Q: How does an antibody grip a surface where greasy side chains lie beside exposed backbone, so that one patch needs nonpolar cover and the next needs hydrogen bonds? The target is a BrnT family toxin, and the binder is an antibody Fv.

Target: MIVFDPDKDAANIAKHGVSLSRAGDMQMDEALIEVDDRFDYGEPRWIAYGELDERLHVLAFTLRGGSVRAISLRKANDREQRYVEDQRRVGSADRALSRRR

Starting Fv: VH: QVQLQQSGPRLVRPSQTLSLTCAISGDSSRSKIQVGSWIRQSPSRGLEWLGRTYMLPGGPNDYAVSVKSRITVNPDTSRNQFTLQLNSVTPEDTALYYCARNDISFKRFSSNYFEYWGQGTLVTVSS VL: QSALTQPASVSGSPGQSITISCTGTSSDVGDLDSANWYQQHPDKAPKVLLYEVSKRASGVSSRFSGSKSGNTASLTISGLQAEDQADYHCSSLTSSDNIVFGGGTKLTVL

Modelled complex:
């Protein structure tokens, strides 16, 4: 079960039109996950790029108490969508080369 | 079926480094975040969790206070493995060492219970 | 001293019910909402029985049940069978998300 701060959820809805509870509906099988090192948060954070309602979304999250704690969730912009597509192509090529070895 | 296979030496001399490897096979799902832990068991202390690594890019490690100054747990996500290094061992580090795995799911609450365990490696620290 | 205390041993006869306790001895383990229970037969790795106090792992008999009250979690085994003879371990998260185990309980079925 996804956990989140209710005040952050209200802010996320106001700003992005998406509840943090929707993080549990993201398709994670094909998600790209990266470290969120944009800022020193005092705790580890990650960014997941994954499909929600057939649209790429960006989830910021941390891990706490054995659970995913959602911090922010929004639709990906065009730049992020191209980034994720480029990363998935590189990953597929690397997997193909690894099998050939 | 998920399997955890341990490898590493069974005899280590005092003051040296104990090194073990845990290889994970039989699960290709990417819907979960895998977390690898090392747990040891001795008659005097029972089961003792030593530390964990998250199988994520840049994933942090958490270590038990009792060993924090001597332990390193490293993931190797390309080989689906994780390792234990315990420095400066003494005979009190003699124990049966297990690797174990729990999963964190975006769909469910995960309570850090260990569903998968390695076969165990009895490591003796002796001159 | 472990942050979780279990009795060293418990015994029962086939068909009886027994209860094994796991008590938090510091504020670090809190109210044990994350209590887990493992069964361990000789020369085998532990096998999870219960998680989150009372939820049974896949394939675990309904003879195994869990509860908590205050800072004590309990494992109850009903209808004792010879194969229940094993060591039983509780575990919990700490406030810093580390993991601690109780000292273990040897169950003898007489």
């Amino acid at each position: 079960m996804i956990v989140f701060d209710p005040d952050k959820d209200a802010a996320n809805i106001a700003k992005h039109g998406v509840s943090l509870s929707r993080a549990g509906d993201m398709q994670m099988d094909e998600a790209l996950i990266e470290v969120d090192d944009r800022f020193d948060y005092g705790e580890p954070r990650w960014i997941a790029y994954g499909e929600l309602d057939e649209r790429l979304h960006v989830l910021a999250f941390t891990l706490r108490g054995g659970s995913v704690r959602a911090i922010s969730l929004r639709k990906a912009n065009d730049r992020e969508q191209r980034y994720v597509e480029d990363q998935r192509r590189v990953g597929s090529a690397d997997r193909a080369l690894s099998r050939r070895r | 079926q998920v399997q955890l296979q341990q490898s590493g030496p069974r005899l280590v001399r005092p003051s040296q480094t104990l090194s073990l490897t845990c290889a994970i096979s039989g699960d290709s799902s990417r819907s979960k975040i895998q977390v690898g832990s090392w747990i040891r068991q001795s008659p005097s202390r029972g089961l003792e969790w030593l530390g964990r690594t998250y199988m994520l890019p840049g994933g942090p490690n958490d270590y038990a206070v009792s060993v924090k100054s001597r332990i390193t747990v490293n993931p190797d996500t390309s080989r689906n493995q994780f390792t234990l290094q315990l420095n400066s061992v003494t005979p009190e580090d003699t124990a049966l060492y297990y690797c174990a795995r729990n999963d964190i799911s975006f769909k469910r609450f995960s309570s850090n219970y260990f569903e998968y365990w390695g076969q165990g490696t009895l490591v003796t620290v002796s001159s | 001293q472990s942050a979780l205390t279990q009795p060293a041993s418990v015994s029962g006869s086939p068909g009886q019910s027994i209860t094994i306790s796991c008590t938090g001895t510091s504020s670090d383990v809190g109210d044990l909402d994350s209590a887990n229970w493992y069964q361990q037969h000789p020369d085998k790795a532990p096998k999870v029985l219960l998680y989150e106090v009372s939820k049974r792992a896949s394939g675990v008999s309904s003879r195994f049940s869990g509860s908590k009250s205050g800072n004590t979690a309990s494992l109850t085994i009903s209808g004792l069978q010879a194969e229940d003879q094993a060591d039983y371990h509780c575990s919990s998260l700490t406030s810093s998300d580390n993991i601690v185990f109780g000292g273990g309980t040897k169950l003898t079925v007489l």

A: It has to satisfy both chemistries in one pose. All structures and binding changes here are computed, not measured. Numbering runs sequentially along each chain; binder residues are marked heavy or light, and the rest are the toxin's. Each round modifies the template, the best design so far.

Q: What comes of heavy Ser31Gln with heavy Pro57Arg?

A: Predicted binding is essentially unchanged, so the template stays. Heavy Gln31 loses serine's faint contact with Met28 and Asp29. Heavy Arg57 grazes Val35 and Trp46, without proline's backbone hydrogen bond to Trp46.

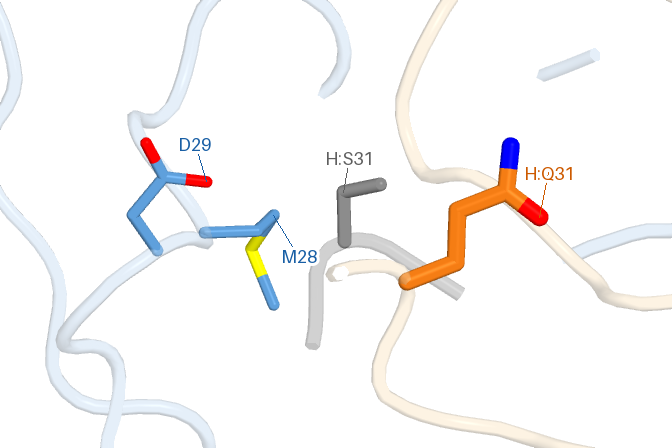
Heavy Ser31Gln beside Met28 and Asp29, with the old side chain gray, the new one orange and target residues blue. Only one of the repeated predictions is pictured each time, with dashes for its possible hydrogen bonds; some don't hold up in repeat predictions, and the text doesn't count them.

Q: And heavy Phe106Ile with light Leu93Val?

A: The pair underperforms in silico and cannot be placed reliably. In the template, heavy Phe106 lies against Ile2, Met28, Leu59, Phe61 and Val68, and light Leu93 against Gly65. Isoleucine may underfill that hydrophobic pocket, though either substitution could be responsible.

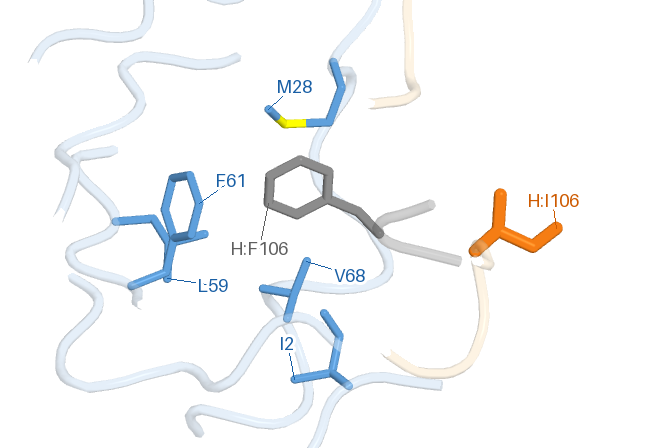
Heavy Phe106Ile laid onto the earlier pose, among Ile2, Met28, Leu59, Phe61 and Val68.

Q: What about heavy Lys32Ser, Pro57Arg and Phe109Gly?

A: Predicted binding is improved, and all three enter the template. Heavy Ser32 brushes Met28, where lysine had no steady contact. Heavy Arg57 keeps the backbone bond to Trp46 and adds packing against Val35. Heavy Gly109 gives up the ring's contact with Ser67 and skims Met1 and Ile2. Removing bulk may help the loop settle, since heavy Phe106 now also reaches Met26 and Ala48.

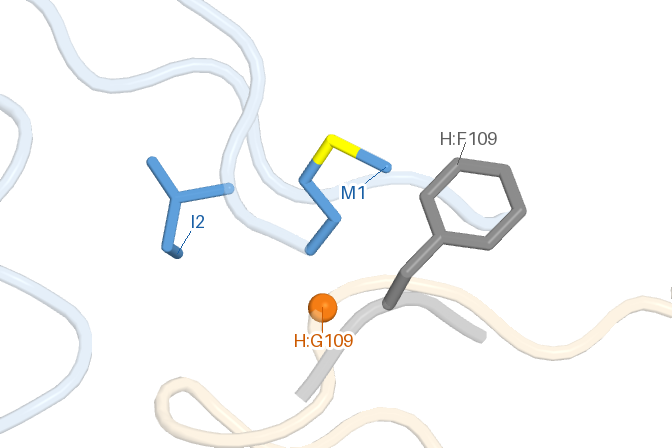
Heavy Phe109Gly near Met1 and Ile2, with the old binder laid onto the new pose.

Q: Heavy Ser32Phe, Gly109Met and Asn112Leu?

A: Predicted affinity is lower. Heavy Phe32 and heavy Met109 add bulk yet only graze the toxin. Heavy Leu112 leans on Gly66, but the pose moves and heavy Tyr54 loses its hydrogen bond to that residue's backbone.

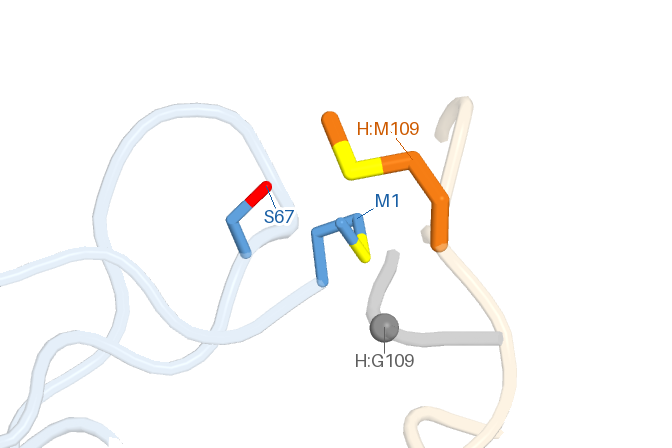
Heavy Gly109Met near Met1 and Ser67, with the old binder laid onto the new pose.

Q: How do heavy Gly59Ala and Ser105Thr fare?

A: They outperform the template in silico and are kept. Each adds a methyl group. Heavy Ala59 turns a glancing contact with Trp46 into packing, plausibly suiting the flat indole ring, while heavy Thr105 brushes Val68 as well as Met28. Heavy Ser111 also gains a backbone bond with Gly66.

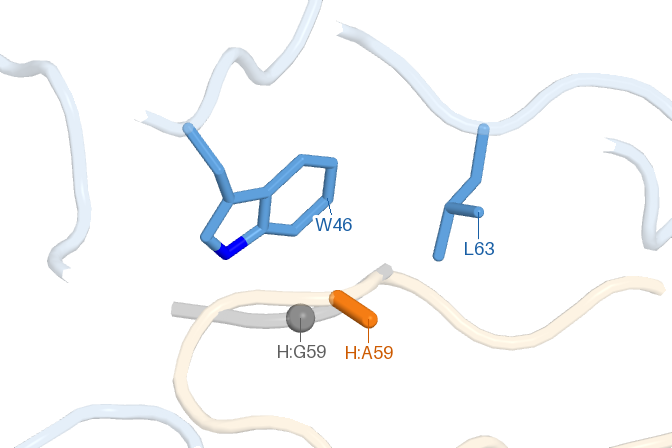
Heavy Gly59Ala beside Trp46 and Leu63.

Q: What of heavy Ser28Thr and Ala59Val with light Asp97Leu?

A: This is expected to be a much weaker binder, with no dependable pose. In the template, heavy Ser28 has no steady partner, heavy Ala59 meets Trp46, and light Asp97 meets Gly65. Branched valine might crowd Trp46, but the cause is unresolved.

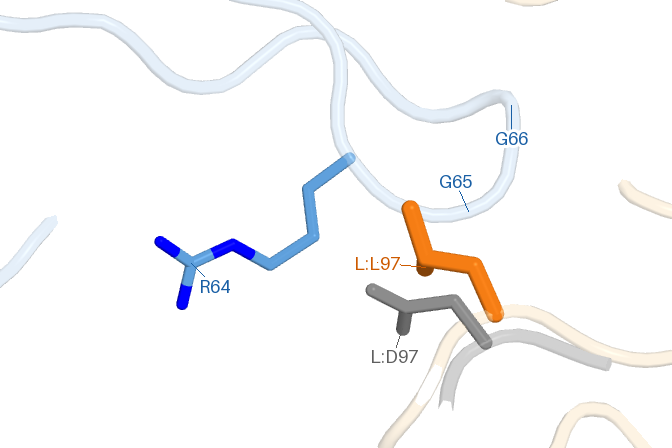
Light Asp97Leu laid onto the earlier pose, near Arg64, Gly65 and Gly66.

Q: And heavy Arg57Asn with heavy Gly58Ile?

A: Predicted binding is sharply reduced, and the placement is uncertain. The template's heavy Arg57 engages Val35 and Trp46, with heavy Gly58 lightly touching both. Asparagine may lack the reach, or isoleucine may strain a turn that glycine permits.

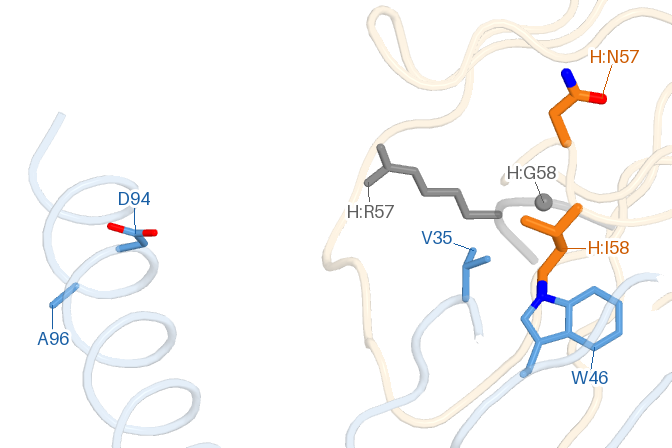
Heavy Arg57Asn and Gly58Ile with Val35, Trp46, Asp94 and Ala96.

Q: Heavy Ser28Phe, Ala59Asp and Thr105Gln?

A: They underperform badly in silico. Heavy Phe28 finds no partner, heavy Asp59 only skims Pro44 and Trp46, and heavy Gln105 leaves Met28 and Val68. The pose shifts, and heavy Phe106 loses Met26 and Ala48. A carboxylate may be a poor replacement for a methyl against Trp46.

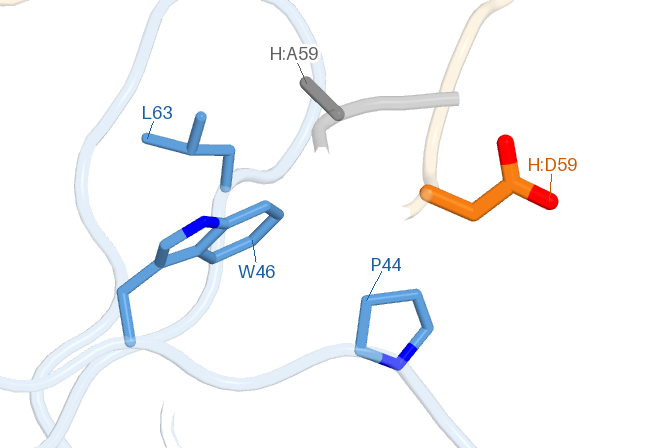
Heavy Ala59Asp beside Pro44, Trp46 and Leu63.

Q: What happens with heavy Leu56Val and Gly109Phe?

A: Predicted affinity is far lower. Heavy Val56 keeps Trp46 but trades Leu63 for Val35. Heavy Phe109 rests on Met1, losing the backbone bond that glycine makes with Val68 in this template. The binder shifts and heavy Tyr54 leaves Gly66, suggesting that the new packing does not repay the lost hydrogen bonds.

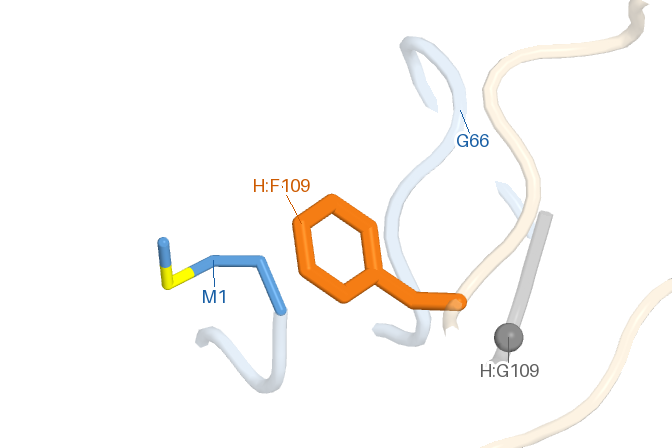
Heavy Gly109Phe near Met1 and Gly66, with the old binder laid onto the new pose.

Q: And heavy Arg30Gln with heavy Ser31Gln?

A: This is expected to be a stronger binder, and it becomes the template. Heavy Gln30 packs against Asp29, which arginine only grazed. Where serine simply rested on Asp29, heavy Gln31 hydrogen-bonds to the backbones of Met28 and Ala31, bonds to Asp29 through its own backbone, and contacts Leu97. The same glutamine found no partner in the first round, so context seems to matter, perhaps including the removal of a positive charge that started near Arg95.

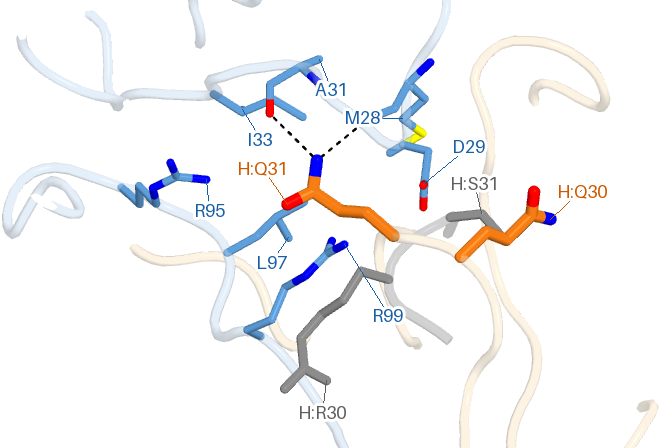
Heavy Arg30Gln and Ser31Gln with Met28, Asp29, Ala31, Arg95 and Leu97.

Q: What about heavy Ile33Val and Leu56Ala?

A: Predicted binding is greatly reduced, and no trustworthy pose emerges. In the template, heavy Ile33 covers Met28, Phe61 and Leu97, while heavy Leu56 covers Trp46, Leu63, Ala96 and Leu97. Shortening both probably leaves gaps over this nonpolar surface.

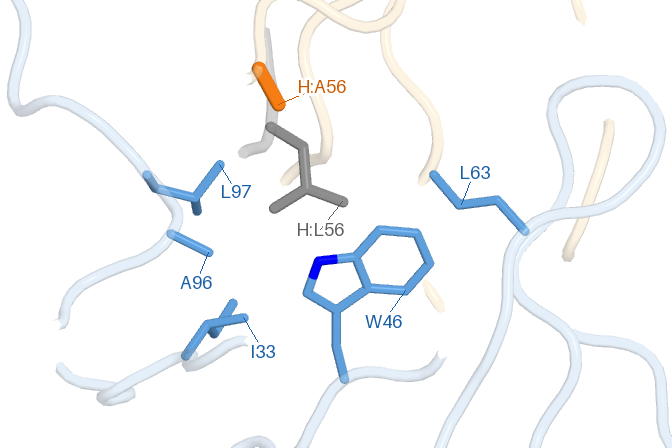
Heavy Leu56Ala laid onto the earlier pose, among the toxin's Ile33, Trp46, Leu63, Ala96 and Leu97.

Q: Heavy Pro60Gln, Arg108Met and Asn112Leu?

A: In silico, this round underperforms by a wide margin. Heavy Gln60 still meets Pro44, but heavy Met108 loses the backbone bond with Met1. Heavy Leu112, lacking a side-chain amide, exchanges a hydrogen bond to Gly65's backbone for packing against Gly66. Those polar losses may explain the drop.

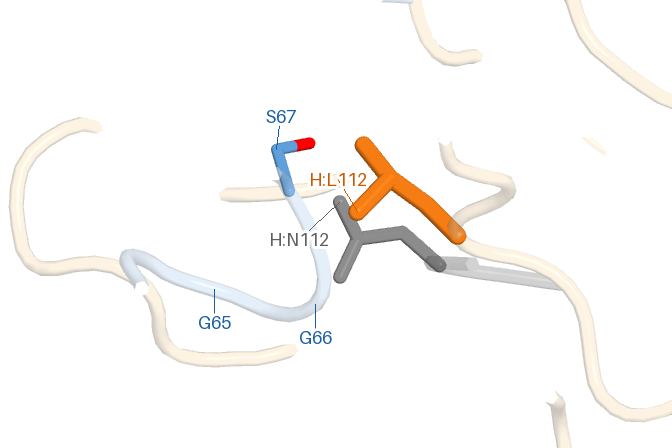
Heavy Asn112Leu beside Gly65, Gly66 and Ser67.

Q: What comes of heavy Gln31Ser, Leu56Ile and Gly109Phe?

A: The result is expected to be a far weaker binder. Heavy Ser31 loses all of glutamine's hydrogen bonds to the toxin, heavy Ile56 retains only Trp46, and heavy Phe109 skims Met1 without bonding to Val68. The pose moves, plausibly because all three heavy loops lose anchors together.

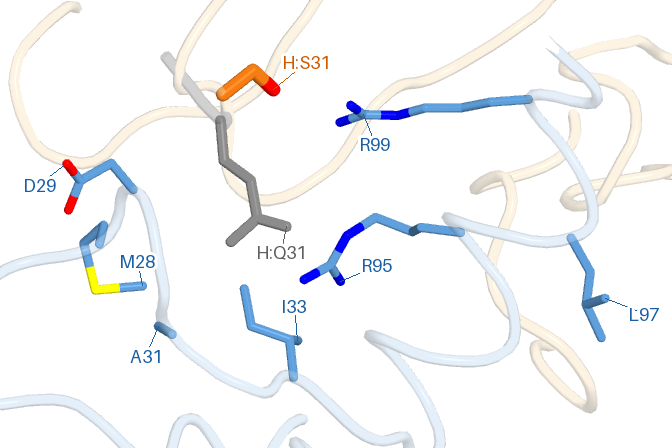
Heavy Gln31Ser with Met28, Asp29, Ala31 and Leu97.

Q: How about heavy Gln34Trp with heavy Arg108Met?

A: Predicted affinity is lower. Heavy position 34 has no steady contact either way, and heavy Met108 keeps the Met1 bond this time. Heavy Ile33 and heavy Leu56 both lose Leu97, but contacts at the substituted positions offer no explanation.

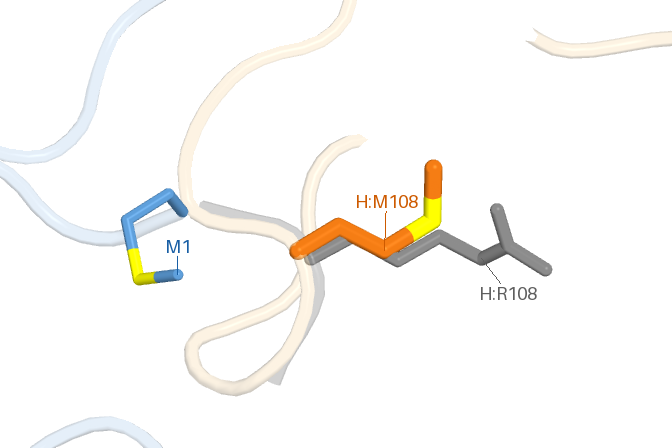
Heavy Arg108Met beside Met1.

Q: And heavy Met55Tyr with heavy Thr105Val?

A: Predicted binding is much reduced. Heavy Tyr55, like methionine, only brushes Leu97. Heavy Val105 loses threonine's packing against Met28 despite its similar shape, so the hydroxyl may help position the loop, though the tyrosine could equally be responsible.

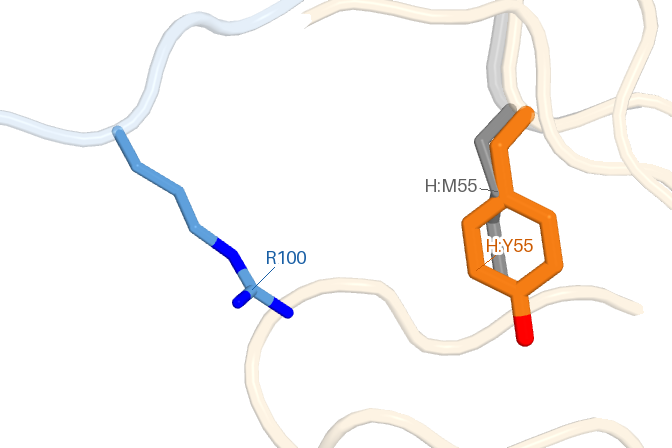
Heavy Met55Tyr with the toxin's Arg100.

Q: Heavy Ser28Gln and Ser110Ile?

A: They underperform the template in silico. Heavy Gln28 loses faint contacts with Arg100 and Arg101, while heavy Ile110 moves from Ser67 to Gly66 and gains a backbone bond there. That may not offset heavy Gln31 losing its bonds to Met28 and Ala31.

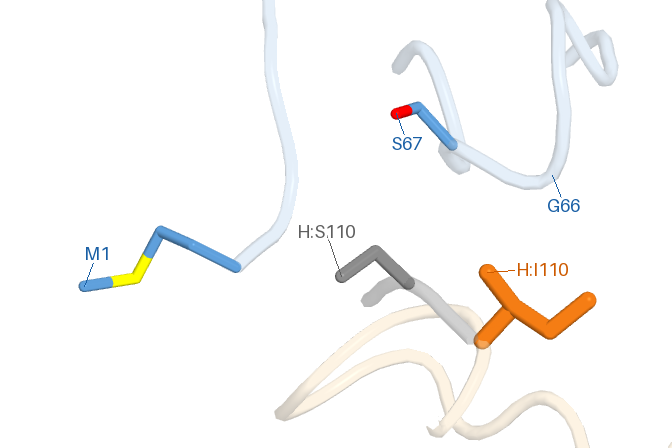
Heavy Ser110Ile near Met1, Gly66 and Ser67.

Q: Which design is best overall?

A: The template carrying heavy Arg30Gln, Ser31Gln, Lys32Ser, Pro57Arg, Gly59Ala, Ser105Thr and Phe109Gly, with the light chain unchanged. Its predicted affinity is far higher than the start's, and its interface is confidently modelled.

Final Fv: VH: QVQLQQSGPRLVRPSQTLSLTCAISGDSSQQSIQVGSWIRQSPSRGLEWLGRTYMLRGAPNDYAVSVKSRITVNPDTSRNQFTLQLNSVTPEDTALYYCARNDITFKRGSSNYFEYWGQGTLVTVSS VL: QSALTQPASVSGSPGQSITISCTGTSSDVGDLDSANWYQQHPDKAPKVLLYEVSKRASGVSSRFSGSKSGNTASLTISGLQAEDQADYHCSSLTSSDNIVFGGGTKLTVL

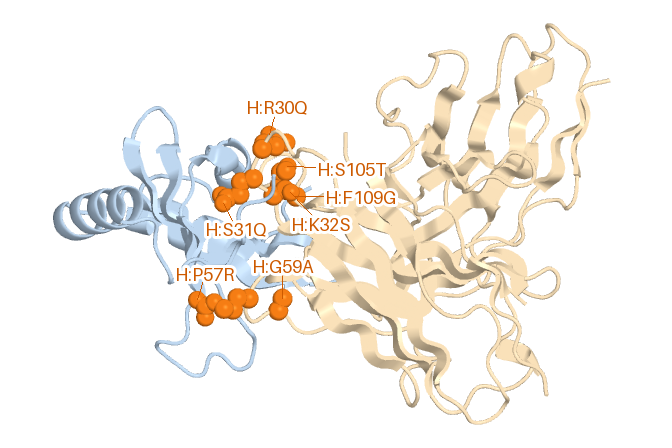
The final complex, with the target pale blue, the binder pale orange and side chains that differ from the start as orange spheres.

Q: So what does this target want from a binder?

A: The predictions favor a nonpolar core: aromatic heavy Phe106 in the pocket around Met28 and Phe61, full-sized aliphatic side chains at heavy 33 and 56, and a small methyl at heavy 59 against Trp46. Around it, they favor partners for exposed backbone: heavy Gln31 at Met28 and Ala31, heavy Arg57 at Asp94 and Ala96, heavy Tyr54 at Gly66, heavy Asn112 at Gly65, and heavy Gly109 at Val68. No substitution appears alone, so individual roles are inferred, but the predictions argue against shrinking the core, adding bulk at heavy 58 or 109, branching or negative charge at heavy 59, and replacing the amides at heavy 31 and 112.